Editing a nanobody against a chagasin family inhibitor

The target was the chagasin family peptidase inhibitor I42 from Caballeronia.

Target sequence: MRSTFLLACVPLALLACSTQSNPTMNAIRTITEADRGAVVEMRTGERLAVCLNENPSTGFRWALDGEARLFDIEDNRYTAASANLGSGGQTCWFLRAKGVGQEAIAFKLWRHWEGDKSIAKRFEFTASVAPSN

Starting nanobody, numbered sequentially along the chain: QVQLVESGGGSVQAGGSLRLSCAASGVTGRIDSMGWFRQAPGKQREFVAAITLLFGSTYYADSVKGRFTITRDNAKNTMYLQMDSLKPEDTAVYYCNAYIELPNYRFRNYWGQGTQVTVSS

All the structures and changes in binding described here came from computation, and none from experiment.

1. The first mutant carried D32->N in the nanobody's CDR1, where the aspartate formed a salt bridge with R61 on a strand of the target. It was predicted to bind far worse than the starting design, which remained the current lead. No reliable pose emerged for the complex. Asparagine is about the size of aspartate but has no charge, so the loss of attraction to the arginine was the likely cause.

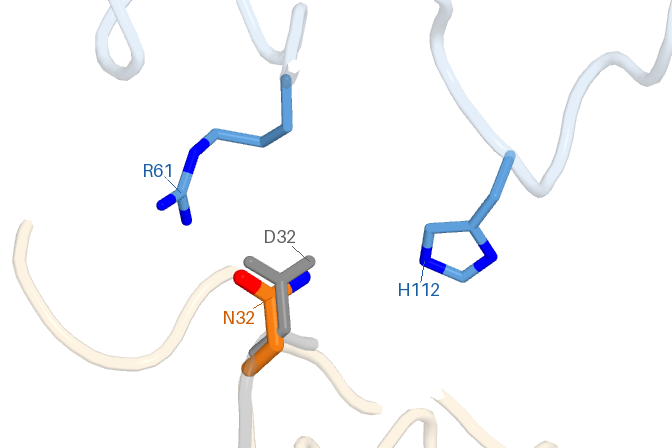
D32->N near target R61 and H112, with the mutant laid onto the earlier pose, the old side chain in gray, the new one in orange and target residues in blue. Throughout, dashed lines are the polar contacts of just the one model drawn; the description keeps to bonds found in a majority of the models.

2. Y59->K changed a CDR2 tyrosine that hydrogen-bonded to the backbone of target S57 and G59 and rested against T58, G59, R111 and W113. Predicted affinity fell sharply, and the mutant could not be placed on the target with confidence. Lysine has neither the flat ring nor the hydroxyl of tyrosine, and its positive charge may have been unwelcome beside the target's R111.

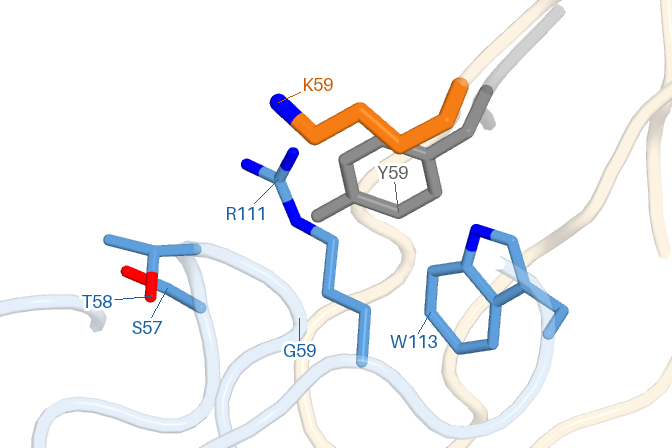
Y59->K with target S57, T58, G59, R111 and W113.

3. This mutant combined Y59->K with A50->T, at a small CDR2 residue that lay against the target's W113. The pair was predicted to destabilize the complex severely, and the binding pose was again uncertain. Threonine might have crowded the tryptophan, but the lysine alone had already caused a large predicted loss. All that could be said of A50->T was that it did not rescue it.

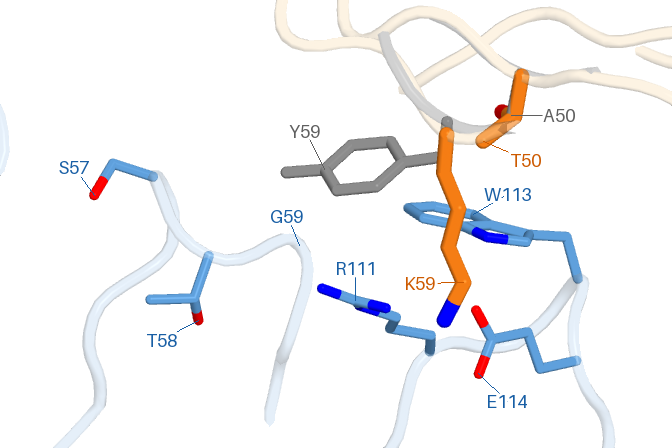
Y59->K and A50->T, laid onto the earlier pose, with target S57, T58, G59, R111, W113 and E114.

4. D32->S was paired with R106->G. D32 was the partner of target R61, while R106, in CDR3, leaned on the target's L64 and hydrogen-bonded to the backbone of G66. The mutant was expected to be a much weaker binder and had no dependable pose. Serine could not supply the negative charge, which may have been enough, judging by the first mutant. Glycine also removed the arginine side chain and probably loosened the loop, but the two effects could not be separated.

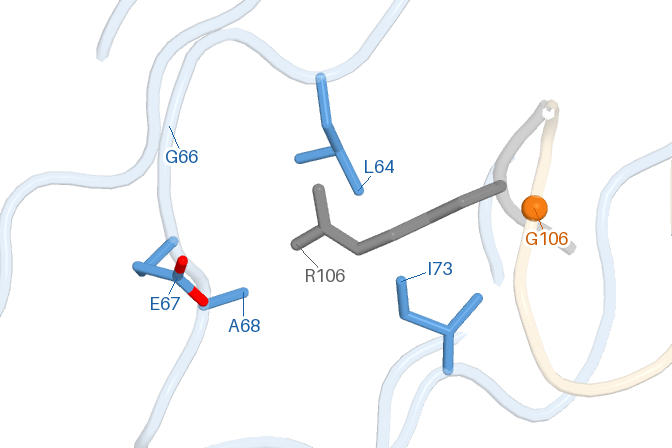
R106->G, laid onto the earlier pose, with target L64, G66, E67, A68 and I73.

5. Y59->L put a branched, nonpolar side chain in place of the tyrosine that reached from the target's S57–G59 stretch to R111 and W113. Predicted affinity dropped steeply, and no convincing arrangement of the two proteins was found. Since leucine is uncharged, the trouble with lysine was probably more than its charge. The site seemed to need the shape or hydrogen bonding of tyrosine as well as a hydrophobic surface.

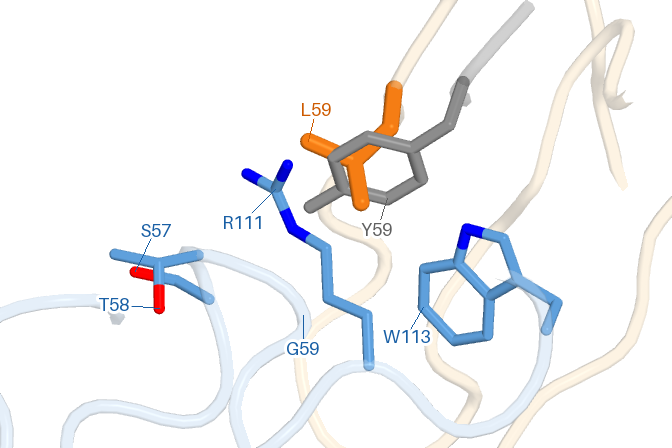
Y59->L with target S57, T58, G59, R111 and W113.

6. Next came Y59->N at the same site, together with R30->K in CDR1, where the arginine only grazed target N76. This mutant was predicted to bind worse, and the current lead stayed as it was. K30 made no lasting contact, while N59 kept only W113 and lost the backbone hydrogen bonds. Elsewhere, the nanobody's F55 met target Y78, its S57 met the target's own S57, and its R106 left L64. The shorter residue at 59 was the likelier culprit, although R30->K was not tested alone.

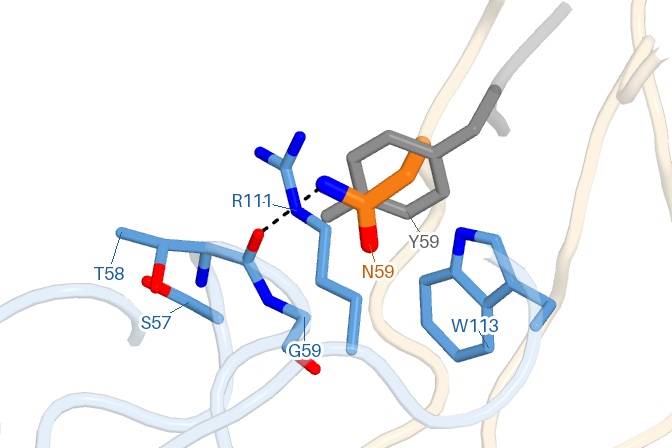
Y59->N with target S57, T58, G59, R111 and W113.

7. Two CDR3 edits came together, Y99->P and E101->Q. Y99 lay against the target's H112, whereas E101 had no persistent contact with the target. The mutant was predicted to be a far weaker binder, with a pose too uncertain to interpret. Proline took away the aromatic ring beside the histidine and could have distorted the base of the loop. That made it the natural suspect, though this mutant alone could not assign the blame.

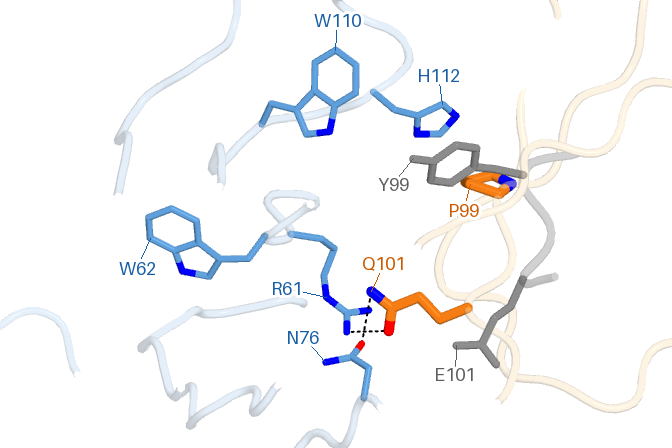
Y99->P and E101->Q with target R61, W62, N76, W110 and H112.

8. S57->H enlarged a serine in the nanobody's CDR2 that only brushed the target's S57. The edit was predicted to destabilize the complex greatly, leaving no trustworthy pose. So faint a contact did not explain so large a loss. The bulkier ring may have lacked room, or may have disturbed the loop that positions the nanobody's Y59.

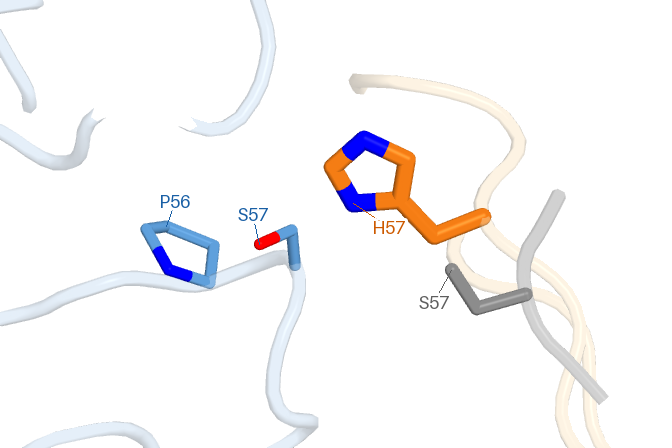
The nanobody's S57->H with target P56 and S57.

9. N104->T and Y105->F changed neighboring residues in CDR3. N104 made only glancing contact with target I73, while Y105 lay along the strand from I73 to N76 and hydrogen-bonded to the backbone of E74. Predicted affinity rose, and this mutant became the current lead. T104 still only skimmed I73, and F105 covered I73, E74 and D75 without the hydrogen bond or the N76 contact. The nanobody's R106 left L64, settled against I73 and hydrogen-bonded to the backbone of E67, while its F107 reached target W93. A better-seated loop may have outweighed the lost bond, but neither edit could be credited alone.

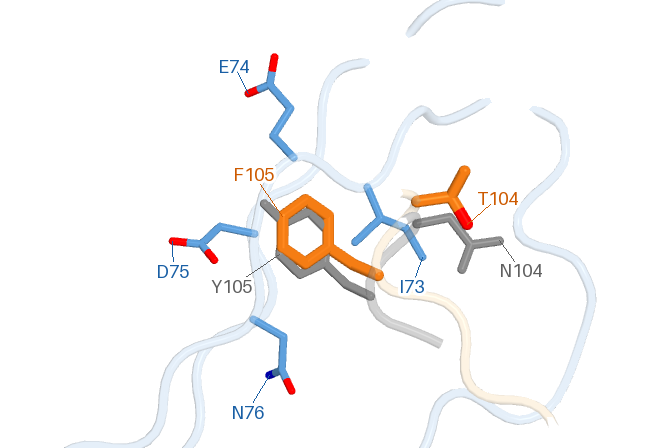
Y105->F and N104->T with target I73, E74, D75 and N76.

10. E101->Q was made by itself in the new lead, where the glutamate lay just within reach of target N76. It was predicted to stabilize the complex, and it was carried forward with T104 and F105. Q101 formed a hydrogen bond with N76. An amide can both donate and accept hydrogen bonds, and the edit also removed a negative charge near a strand bearing the target's E74 and D75. Either could have helped, and the result pointed further toward proline as the problem in mutant 7.

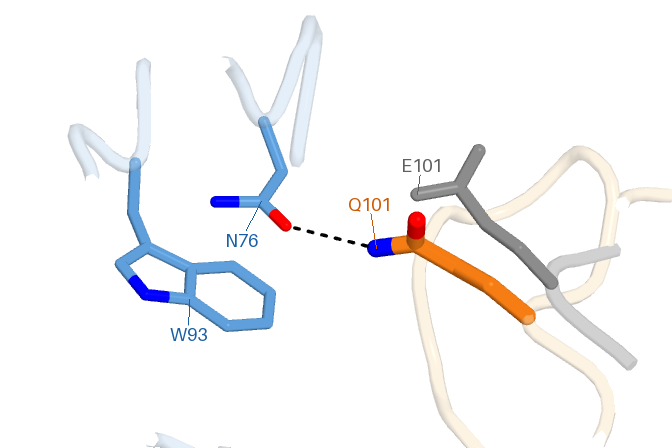
E101->Q with target N76 and W93.

11. F55->V and F105->G each removed an aromatic ring. In the current lead, F55 in CDR2 touched target P56 and S57, and F105 spanned I73 to N76. The mutant was predicted to bind much worse and was set aside. V55 kept only target S57, and G105 came only marginally close to I73 and W93. Q101 pressed closer to N76, but R106 lost its hold on both E67 and I73. Removing the side chain at 105 plausibly unseated this part of CDR3, though the valine's share was not yet clear.

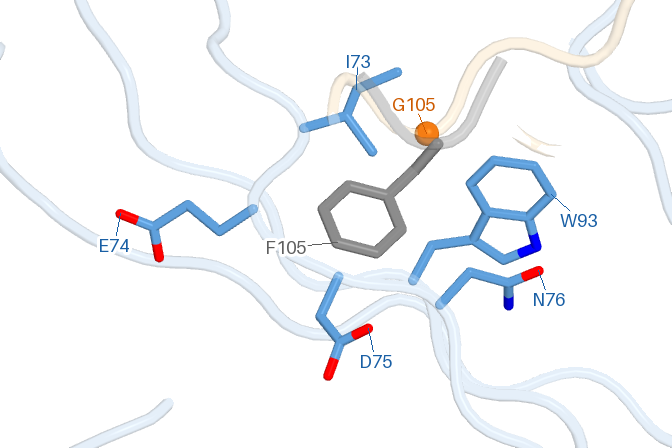
F105->G with target I73, E74, D75, N76 and W93.

12. F55->V was then made alone, shrinking the residue beside target P56 and S57. Predicted affinity was essentially unchanged, so the current lead was retained. Valine touched the same target residues as phenylalanine had, which suggested that a modest nonpolar side chain was enough here. It also implicated F105->G as the main source of the previous mutant's loss.

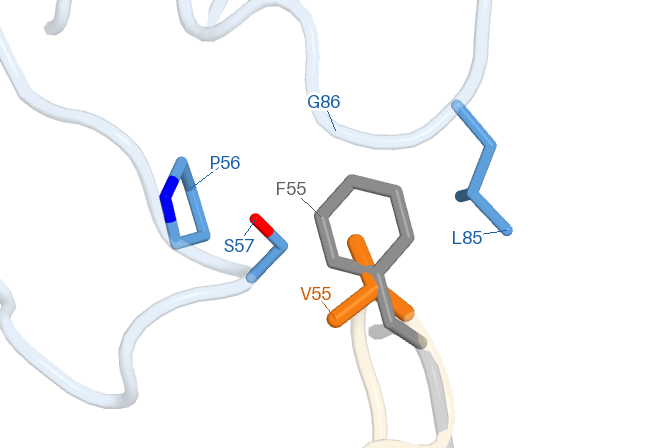
F55->V with target P56, S57, L85 and G86.

13. Y59->M offered a long, flexible side chain in place of the tyrosine that bonded to the target backbone at S57 and G59 and touched T58, R111 and W113. The mutant was expected to be a weaker binder than the current lead. Methionine kept T58 and W113 but lost G59, R111 and the hydrogen bonds. Nearby, the nanobody's T52 slipped off W113, its F55 reached Y78, and its S57 moved against target S57 and bonded to that residue's backbone. These gains apparently could not replace a residue that provided both a ring and a hydroxyl.

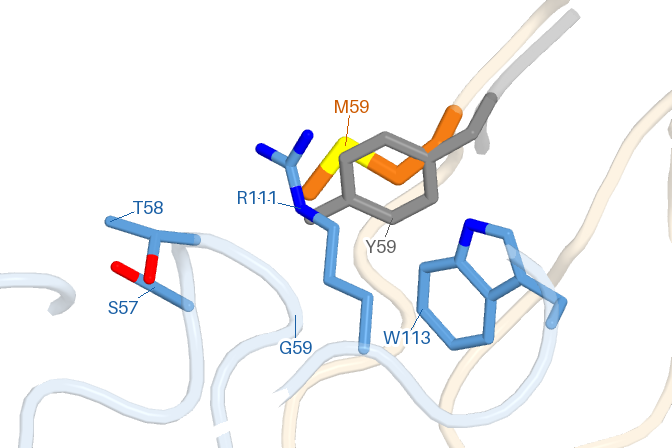
Y59->M with target S57, T58, G59, R111 and W113.

14. D32->E lengthened the acidic residue paired with target R61, and F55->V again trimmed the contact with P56 and S57. Together they were predicted to bind better, and both edits entered the current lead. E32 kept the salt bridge, while V55 now touched only P56. Because F55->V alone had made little difference, glutamate was the likely source of the gain. Its extra reach may have allowed a more comfortable pairing with the arginine, although the contacts did not show why it was preferred.

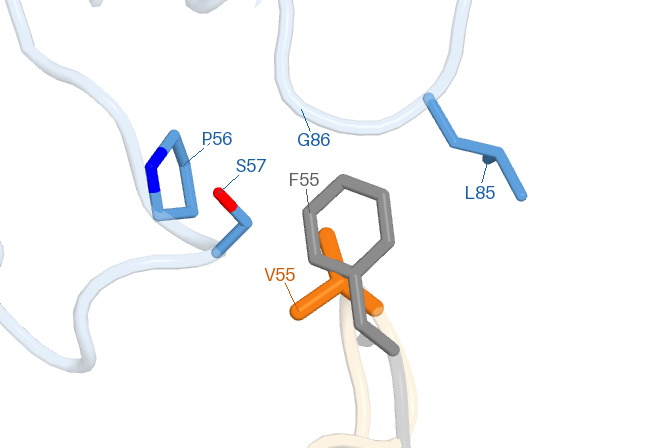
F55->V with target P56, S57, L85 and G86.

15. F105->I and F107->V replaced CDR3 rings with side chains that branch close to the backbone. F105 had covered target I73, E74 and D75, and F107 had rested on W93. Predicted affinity fell a long way, and neither edit was kept. Neither new residue stayed in contact with the target, and R106 lost its bond to E67. The nanobody's R30 gained a hydrogen bond to the backbone of N76, and V55 regained target S57. Losing both rings probably let the end of CDR3 lift away, though their separate contributions were unresolved.

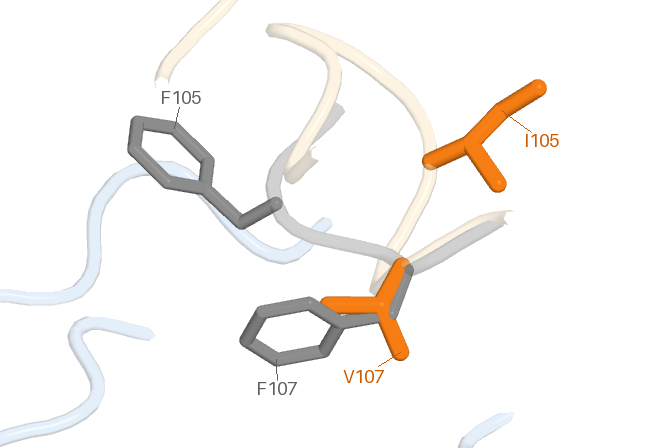
F105->I and F107->V, with the old binder laid onto the new pose and no target residue near enough to draw.

16. S33->T added a methyl group to the CDR1 serine that hydrogen-bonded to target H112, and F105->L replaced the ring over I73, E74 and D75. The combination was predicted to destabilize the complex substantially, so the current lead stood. The contacts offered little explanation. T33 kept its hydrogen bond and also pressed against H112 and W113, L105 retained the phenylalanine's partners, and R106 gained a bond to the backbone of G66. Crowding at 33 or a poorer fit at 105 could have been responsible.

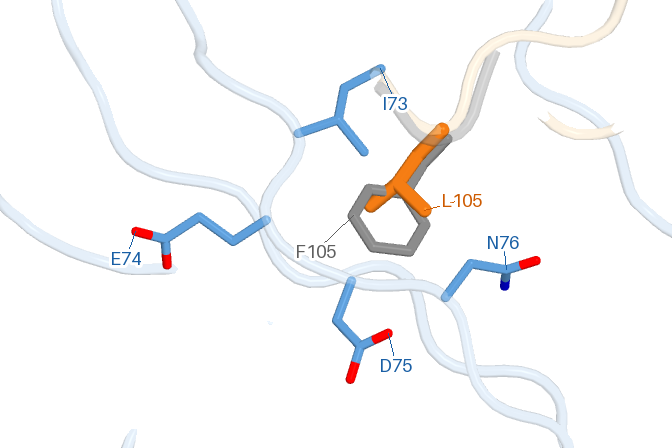
F105->L with target I73, E74, D75 and N76.

17. F105->V was a single edit to the phenylalanine lying along target I73, E74 and D75. This mutant was predicted to bind worse and was not adopted. Valine kept those neighbors and even added N76 and W93, so touching more residues did not mean a better predicted fit. A broad, flat ring may simply have covered this strand better than an aliphatic side chain could.

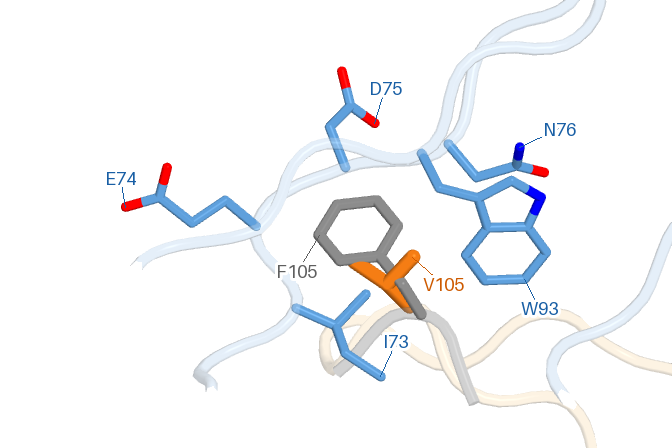
F105->V with target I73, E74, D75, N76 and W93.

The best design overall was mutant 14, which carried D32->E, F55->V, E101->Q, N104->T and Y105->F. It was predicted to bind far better than the starting nanobody, and its interface was modelled with confidence.

Final sequence: QVQLVESGGGSVQAGGSLRLSCAASGVTGRIESMGWFRQAPGKQREFVAAITLLVGSTYYADSVKGRFTITRDNAKNTMYLQMDSLKPEDTAVYYCNAYIQLPTFRFRNYWGQGTQVTVSS

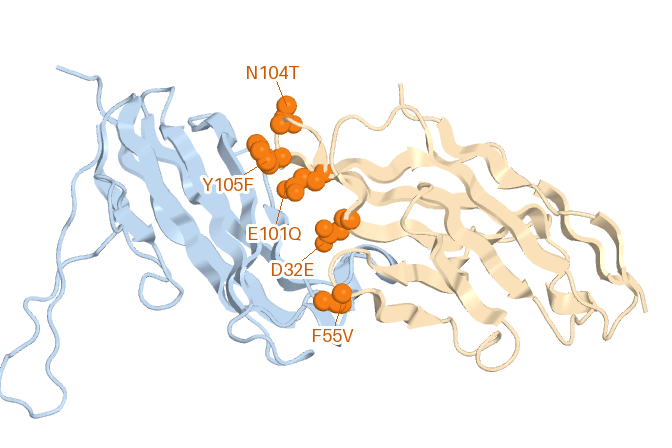
The whole final complex, with the target in pale blue, the nanobody in pale orange and the side chains that differ from the start as orange spheres.

The predictions favored a negative charge at nanobody position 32, opposite target R61, with glutamate probably better than aspartate. They also favored tyrosine at 59, bonding to the backbone of target S57 and G59 while resting against R111 and W113. The nanobody's F37, F47, A50 and T52 completed the setting for W113, and S33 and Y99 held H112, though none of these was edited in isolation.

In CDR3, the predictions favored glutamine at 101 for a hydrogen bond to target N76, and an aromatic ring at 105 over I73 to D75, with phenylalanine arriving alongside T104. The best design also kept R106 against target E67 and I73, and F107 on W93. Position 55 was more forgiving, with valine sufficient beside target P56.

The edits to avoid, by these predictions, were removing the charge at 32, replacing Y59 with lysine, leucine, methionine or probably asparagine, putting histidine at the nanobody's position 57, and giving up the ring at 105. Proline at 99 was probably harmful too.